User: The target is a bacterial heavy-metal-associated domain-containing protein: MKKINIEVGGMTCEHCVARVTKFVKNVKGVVDVNTSLKENKSYIEANDDVSVDSIKSAIEDAGYKPGKYEIK

The starting binder is a nanobody, numbered sequentially along its chain: EVQLVESGGGLVQPGGSLRLSCTTSTSLSIFQRLGWYRQAPGKQRELVASILKSGNTKYADSMKGRFTISRDNARNTVFLEMNNLTTEDTAVYYCNADRLIRPGDDYEYWGQGTQVTVSS

Predicted starting complex, target first:
């Protein structure tokens, strides 16, 4: 398991947060997603083989802008 | 006006297979997420499978690799291939599409459903 913390630009309300969460959860191997409007970030727990590029693509599909990220 | 029309439902014996189709009145490229849901009598509608514009797919845990979602952009069609069907798969199956106009402005569309009945 790994943790991916990633900036998400363009979220302005709780509807935006729910949409980002829904789309990121659509990535195979993502286990848990906590998206924070206040921090403009999404905190993701995923299997070790999940790529950040897949997470970025899901955020873009949701209509938002992925930014700087950190893998722990 | 976005319209989703499901087809391919019907009666099938346990262990059988069906392929559901959902034809959209528009290009699939306007949708950010496409999916299949189902509702059995007396139960809440539940996700079966979904696919993002980027190609990421998700299946409900109960599918156990028996179902496959796919799309044909040239034919504006989304498919659900269902294998090894059991009576517990009996439900009305609904096509679902998500359209994003702009951030914060999105719409969800539903088809009218196609009945799948798994019975001896």

Reply: All structures and effects on binding here are computed rather than measured, and they may be mistaken.

User: What does D98W do to the starting nanobody?

Reply: It is predicted to impair binding severely. Asp98, in CDR3, forms a salt bridge with the target's Arg19, and the mutant has no reliable bound pose. Tryptophan removes the complementary charge and adds a bulky ring, either of which could be responsible.

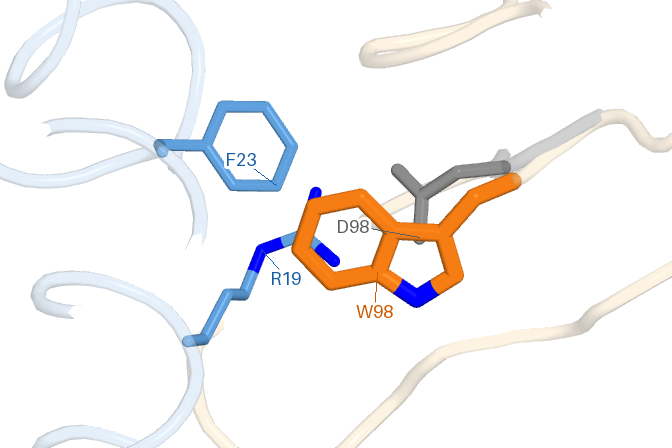
D98W laid onto the earlier pose, with the old side chain gray, the new one orange and target Arg19 and Phe23 blue. The close-ups each come from a single predicted structure, whose polar contacts are dashed; the description keeps to bonds found in a majority of the models.

User: How about L52N/S54Q/T57S/E108R?

Reply: This mutant is far inferior by the score and cannot be placed with confidence. In CDR2, Leu52 rests against target Phe23, Asn26 and Ala58, Ser54 hydrogen-bonds to target Asp61, and Thr57 only grazes the surface. CDR3's Glu108 pairs with target Lys22. Trading away hydrophobic packing and reversing a charge could both hurt, but the effects cannot be separated.

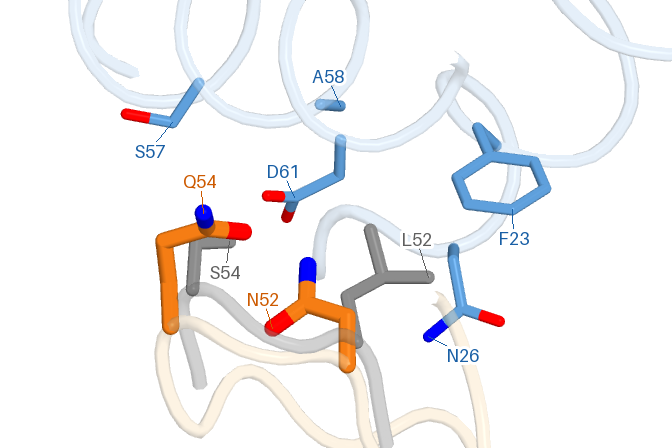
L52N/S54Q laid onto the earlier pose, with target Phe23, Asn26, Ala58 and Asp61.

User: And P103Q?

Reply: The calculation favors it, so it becomes the current lead. Pro103 in CDR3 lies against target Tyr64. Glutamine keeps that contact, reaches target Gly10 and hydrogen-bonds to the backbone of Gly63, which proline's ring cannot do. These gains apparently outweigh the loss of binder Leu100's packing on Arg19 and binder Gly104's backbone hydrogen bond to Tyr64.

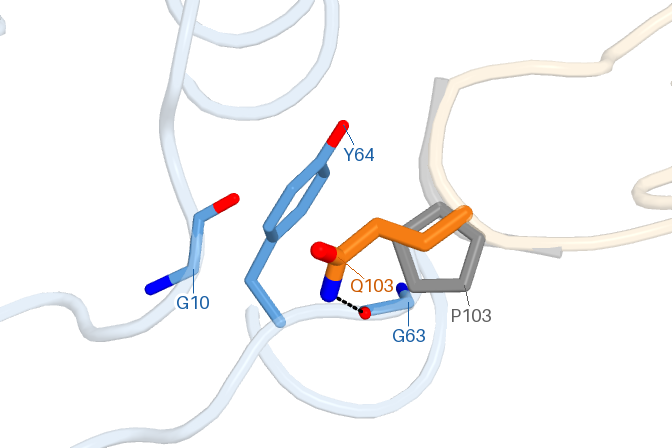
P103Q with target Gly10, Gly63 and Tyr64.

User: What happens with D106S on that lead?

Reply: Affinity is expected to fall sharply. Asp106 in CDR3 nestles against target His15 and Arg19, with a hydrogen bond to the former and a salt bridge to the latter. Serine manages only a hydrogen bond to Arg19, suggesting that a small neutral group cannot stand in for the carboxylate.

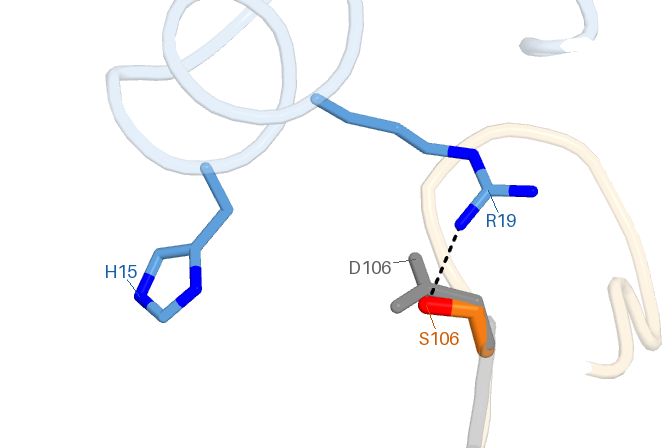
D106S with target His15 and Arg19.

User: What about S54R/N56G/D98R/L100G?

Reply: It is strongly disfavored by the calculation, with no convincing pose. In the lead, Ser54 bonds to target Asp61, the Asn56 backbone bonds to target Asn26, Asp98 pairs with target Arg19, and Leu100 makes only a glancing contact. Putting arginine opposite Arg19 could turn attraction into repulsion, though the other mutations may contribute.

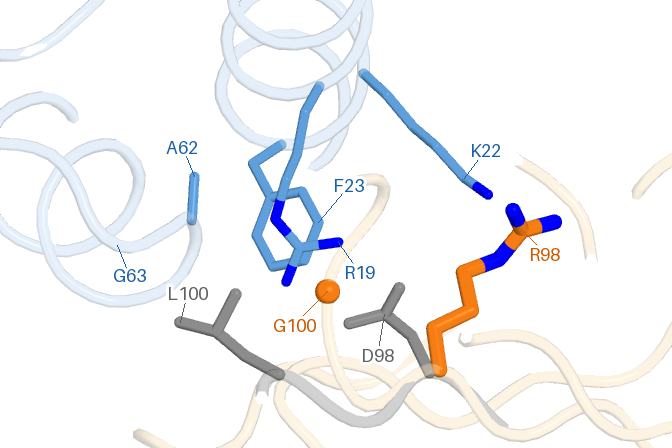
D98R/L100G laid onto the earlier pose, with target Arg19, Lys22, Phe23, Ala62 and Gly63.

User: How does L52I fare?

Reply: This is expected to be a much weaker binder. Leu52 fits against the target's Phe23, Asn26 and Ala58, whereas the isoleucine mutant finds no dependable placement. The two side chains are equally large and similarly hydrophobic, so shape probably matters: isoleucine branches closer to the backbone.

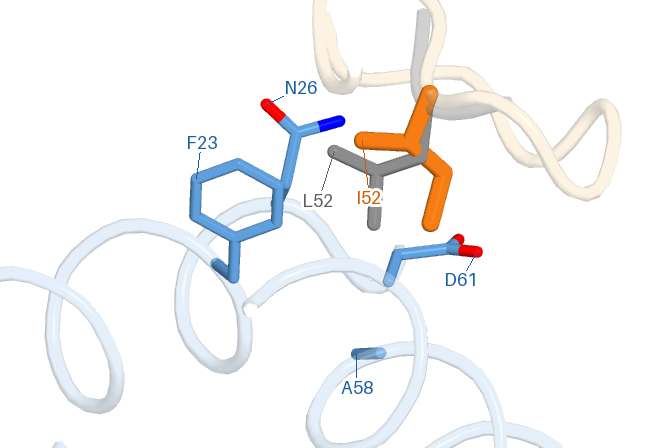
L52I laid onto the earlier pose, with target Phe23, Asn26, Ala58 and Asp61.

User: And G104E?

Reply: By the score it is far inferior, and its pose is uncertain. Gly104 merely brushes target Tyr64, so lost contacts do not explain the result. CDR3 may need glycine's backbone freedom here, or there may be no room for a charged side chain.

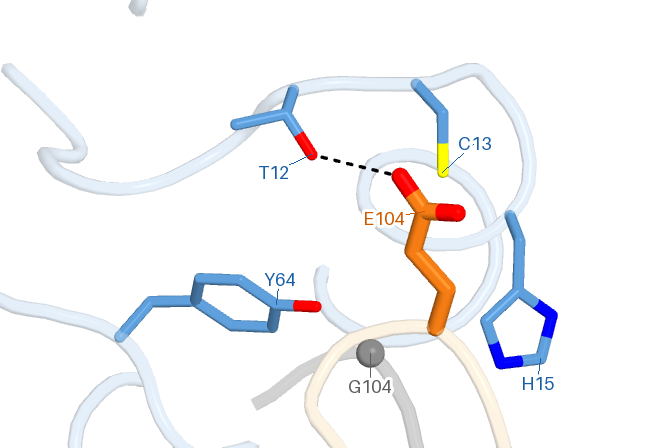
G104E with target Thr12, Cys13, His15 and Tyr64.

User: What does Q32N/R33S/D98G/E108D do?

Reply: It is predicted to impair binding greatly, leaving no trustworthy complex. In CDR1, Gln32 lies against target Phe23 and Asp61, while Arg33 contacts target Lys22 and Phe23 and hydrogen-bonds to Asn26. Asp98 and Glu108 supply the salt bridges to Arg19 and Lys22. Every replacement is shorter and may fail to reach its partners, but none can be singled out.

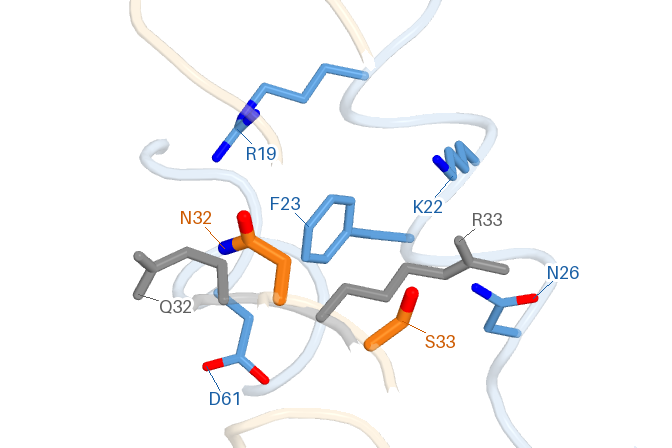
Q32N/R33S with target Arg19, Lys22, Phe23, Asn26 and Asp61.

User: What about R33K?

Reply: It is expected to reduce affinity. Arg33 sits close to the like charge of target Lys22, yet packs against it and Phe23 while bonding to Asn26. Lysine retains only the Phe23 contact, perhaps because it lacks arginine's broad hydrogen-bonding tip. Elsewhere, binder Leu100 regains its packing on Arg19, but Gln103 leaves target Gly10 and Glu108 loses its salt bridge to Lys22.

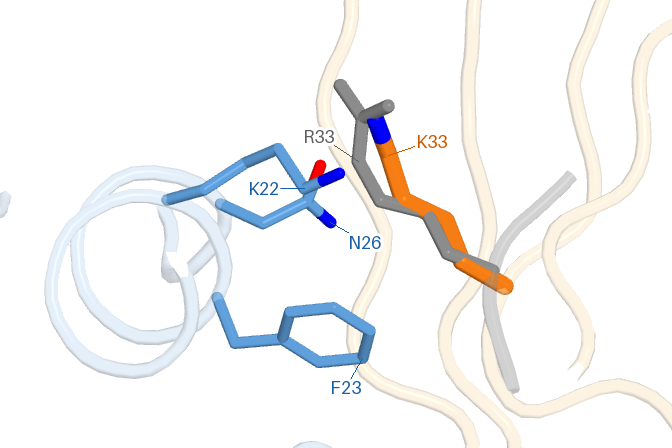
R33K with target Lys22, Phe23 and Asn26.

User: How about G104D?

Reply: The calculation strongly disfavors it and gives no reliable pose. Again, glycine's faint contact with target Tyr64 offers little explanation. Aspartate fares like the longer glutamate, which could reflect crowding, backbone strain or an unwelcome negative charge.

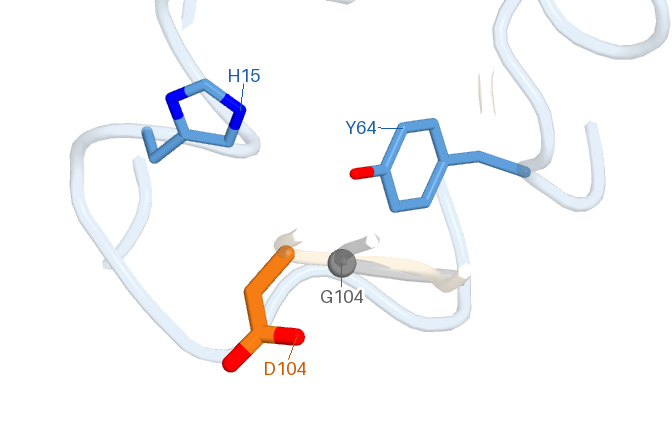
G104D with target His15 and Tyr64.

User: And S54G/D98E/Q103Y/G104L?

Reply: A much weaker binder is expected, with no well-defined placement. The mutant removes the Ser54 hydroxyl beside target Asp61, lengthens the acid that pairs with Arg19, and replaces the glutamine that bonds to target Gly63. It also puts a bulky side chain at position 104 near Tyr64. Any of these could be the cause.

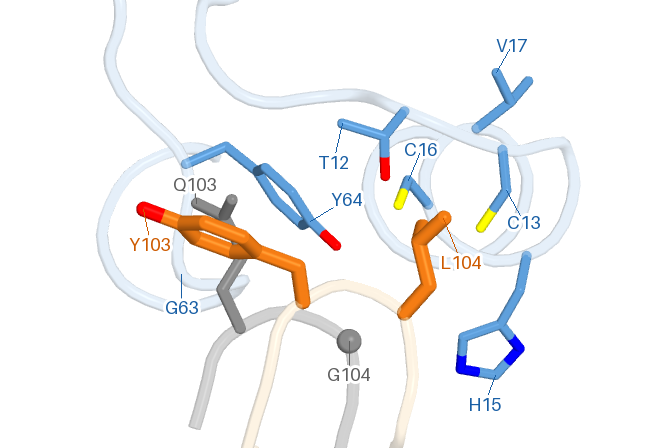
Q103Y/G104L laid onto the earlier pose, with target Thr12, Cys13, His15, Cys16, Gly63 and Tyr64.

User: What happens with R33L/K58N/Q103P/D106E?

Reply: This mutant is far inferior by the score and lacks a credible pose. Leucine cannot make Arg33's hydrogen bond to target Asn26, and proline cannot make Gln103's to Gly63. The mutant also shortens CDR2's Lys58, which contacts target Asn26 and the Lys25 backbone, and lengthens the acid facing His15 and Arg19. The individual contributions are unresolved.

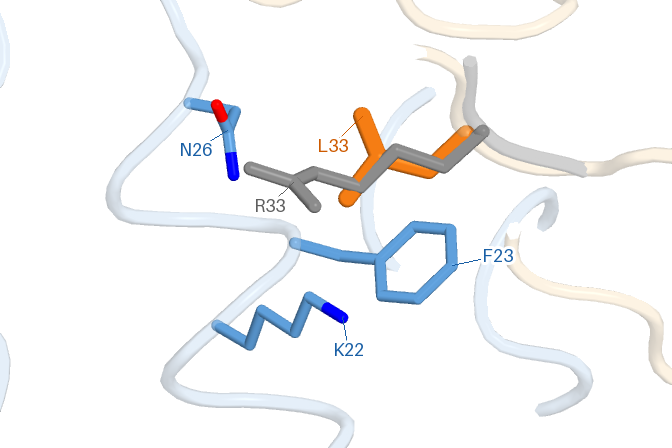
R33L with target Lys22, Phe23 and Asn26.

User: How does S50D fare?

Reply: Binding is predicted to be badly impaired. Ser50 in CDR2 hydrogen-bonds to the target's Asn26, and with aspartate the complex becomes uncertain. A larger, charged group may be costly to bury where a small hydroxyl fits.

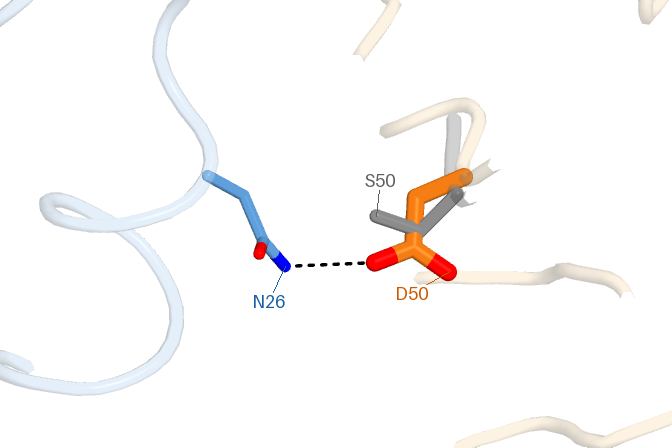
S50D with target Asn26.

User: What about N56H?

Reply: It is expected to enhance affinity, and it joins P103Q in the current lead. In the previous lead, Asn56 holds target Asn26 through a backbone hydrogen bond. Histidine preserves that bond and adds packing against the target's Val27 and Ser54. Its flat ring probably covers this patch better than the smaller amide.

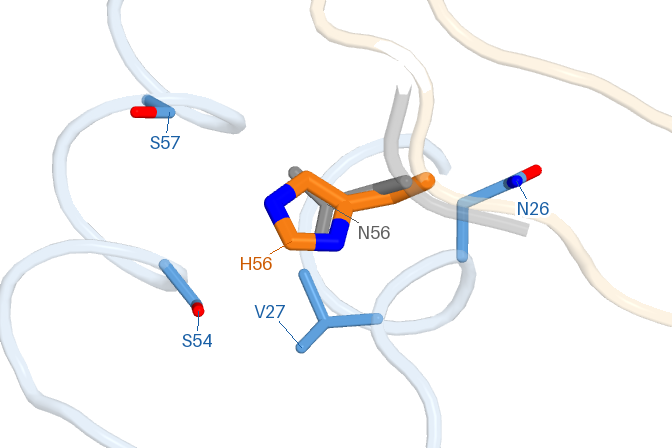
N56H with target Asn26, Val27, Ser54 and Ser57.

User: What does R33N do to this lead?

Reply: It is heavily disfavored by the calculation, and no pose can be trusted. Asparagine removes the positive charge beside target Lys22, but it is probably too short to reproduce Arg33's packing on that lysine and its hydrogen bond to Asn26.

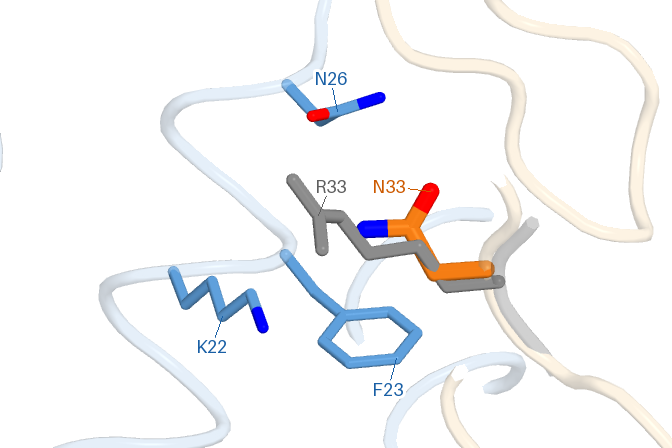
R33N with target Lys22, Phe23 and Asn26.

User: And R33N/K58R/D106E/Y107E?

Reply: This combination is superior by the score and becomes the current lead. Asn33 keeps only the contact with target Phe23, and binder Glu108 loses its salt bridge to Lys22. However, Arg58 packs against target Lys25 as well as Asn26, where Lys58 in the previous lead meets only Asn26. Glu106 preserves aspartate's interactions with His15 and Arg19, and neither tyrosine nor glutamate at 107 touches the target consistently.

Binder Leu52 also gains contact with Asp61, while His56 adds packing on Asn26 and a hydrogen bond to the backbone of target Ser54. Since R33N alone is disfavored, its effect appears to depend on its companions. Closer CDR2 packing may compensate, but no single mutation can take the credit.

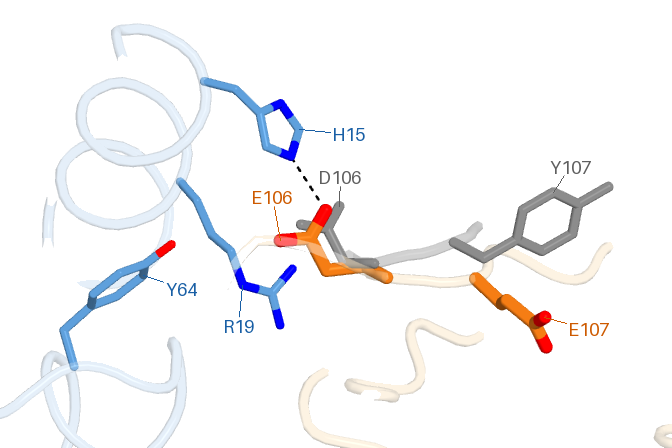
D106E/Y107E with target His15, Arg19 and Tyr64.

User: How about S54T?

Reply: It is expected to reduce affinity drastically. The binder's Ser54 hydrogen-bonds to target Asp61 through both backbone and side chain, while the mutant has no dependable pose. Threonine retains a hydroxyl, so its extra methyl group may crowd the site or turn that hydroxyl away.

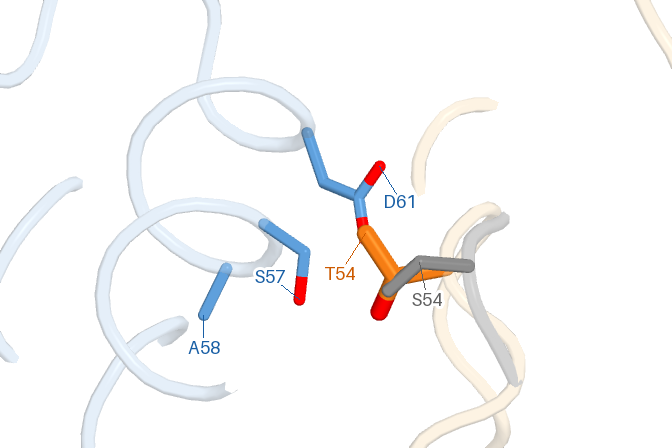
S54T laid onto the earlier pose, with target Ser57, Ala58 and Asp61.

User: What about L52Y/H56Y/D98E/L100E?

Reply: The predictions point to a far weaker binder with no settled placement. Tyrosines could overfill the space where Leu52 meets target Phe23 and Ala58, or disturb His56's packing and hydrogen bonds to target Ser54 and Ser57. Glu98 lengthens the partner of Arg19, and Glu100 adds charge where leucine hardly reaches the target. Which change matters most is unknown.

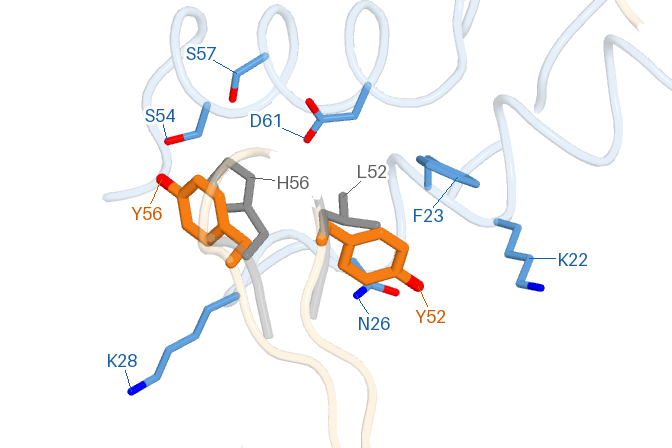
L52Y/H56Y laid onto the earlier pose, with target Lys22, Phe23, Asn26, Ser54, Ser57 and Asp61.

User: Which design comes out best overall?

Reply: The one carrying R33N/N56H/K58R/P103Q/D106E/Y107E. It is far superior to the starting nanobody by the score, and its interface is predicted with confidence.

Its sequence is: EVQLVESGGGLVQPGGSLRLSCTTSTSLSIFQNLGWYRQAPGKQRELVASILKSGHTRYADSMKGRFTISRDNARNTVFLEMNNLTTEDTAVYYCNADRLIRQGDEEEYWGQGTQVTVSS

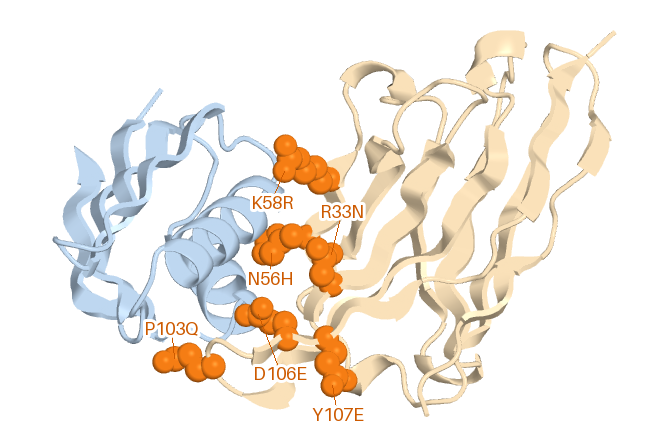
The whole final complex, with the target pale blue, the binder pale orange and side chains that differ from the start as orange spheres.

User: What does this target want from a binder?

Reply: The predictions favor acidic CDR3 side chains facing the target's His15 and Arg19: aspartate at binder position 98, and aspartate or glutamate at 106. Glutamine is preferred to proline at 103, where it reaches the target's Gly63 backbone, and glycine is best retained at 104.

Around target Phe23, Asn26 and Asp61, the predictions favor a closely fitted CDR2, with small hydroxyls from Ser50 and Ser54, hydrophobic packing from Leu52 and a histidine ring at 56. Arg58 extends the packing to target Lys25, though its own benefit is not isolated. CDR1 covers Phe23 with Gln32 and residue 33, where arginine is preferred to lysine or asparagine as single swaps, and asparagine is favored only together with K58R/D106E/Y107E.

The calculations argue against removing either acid near Arg19, placing an acid at 50 or 104, or introducing a branch next to the backbone at 52 or 54. At those last two positions, even conservative mutations are predicted to cost much of the binding.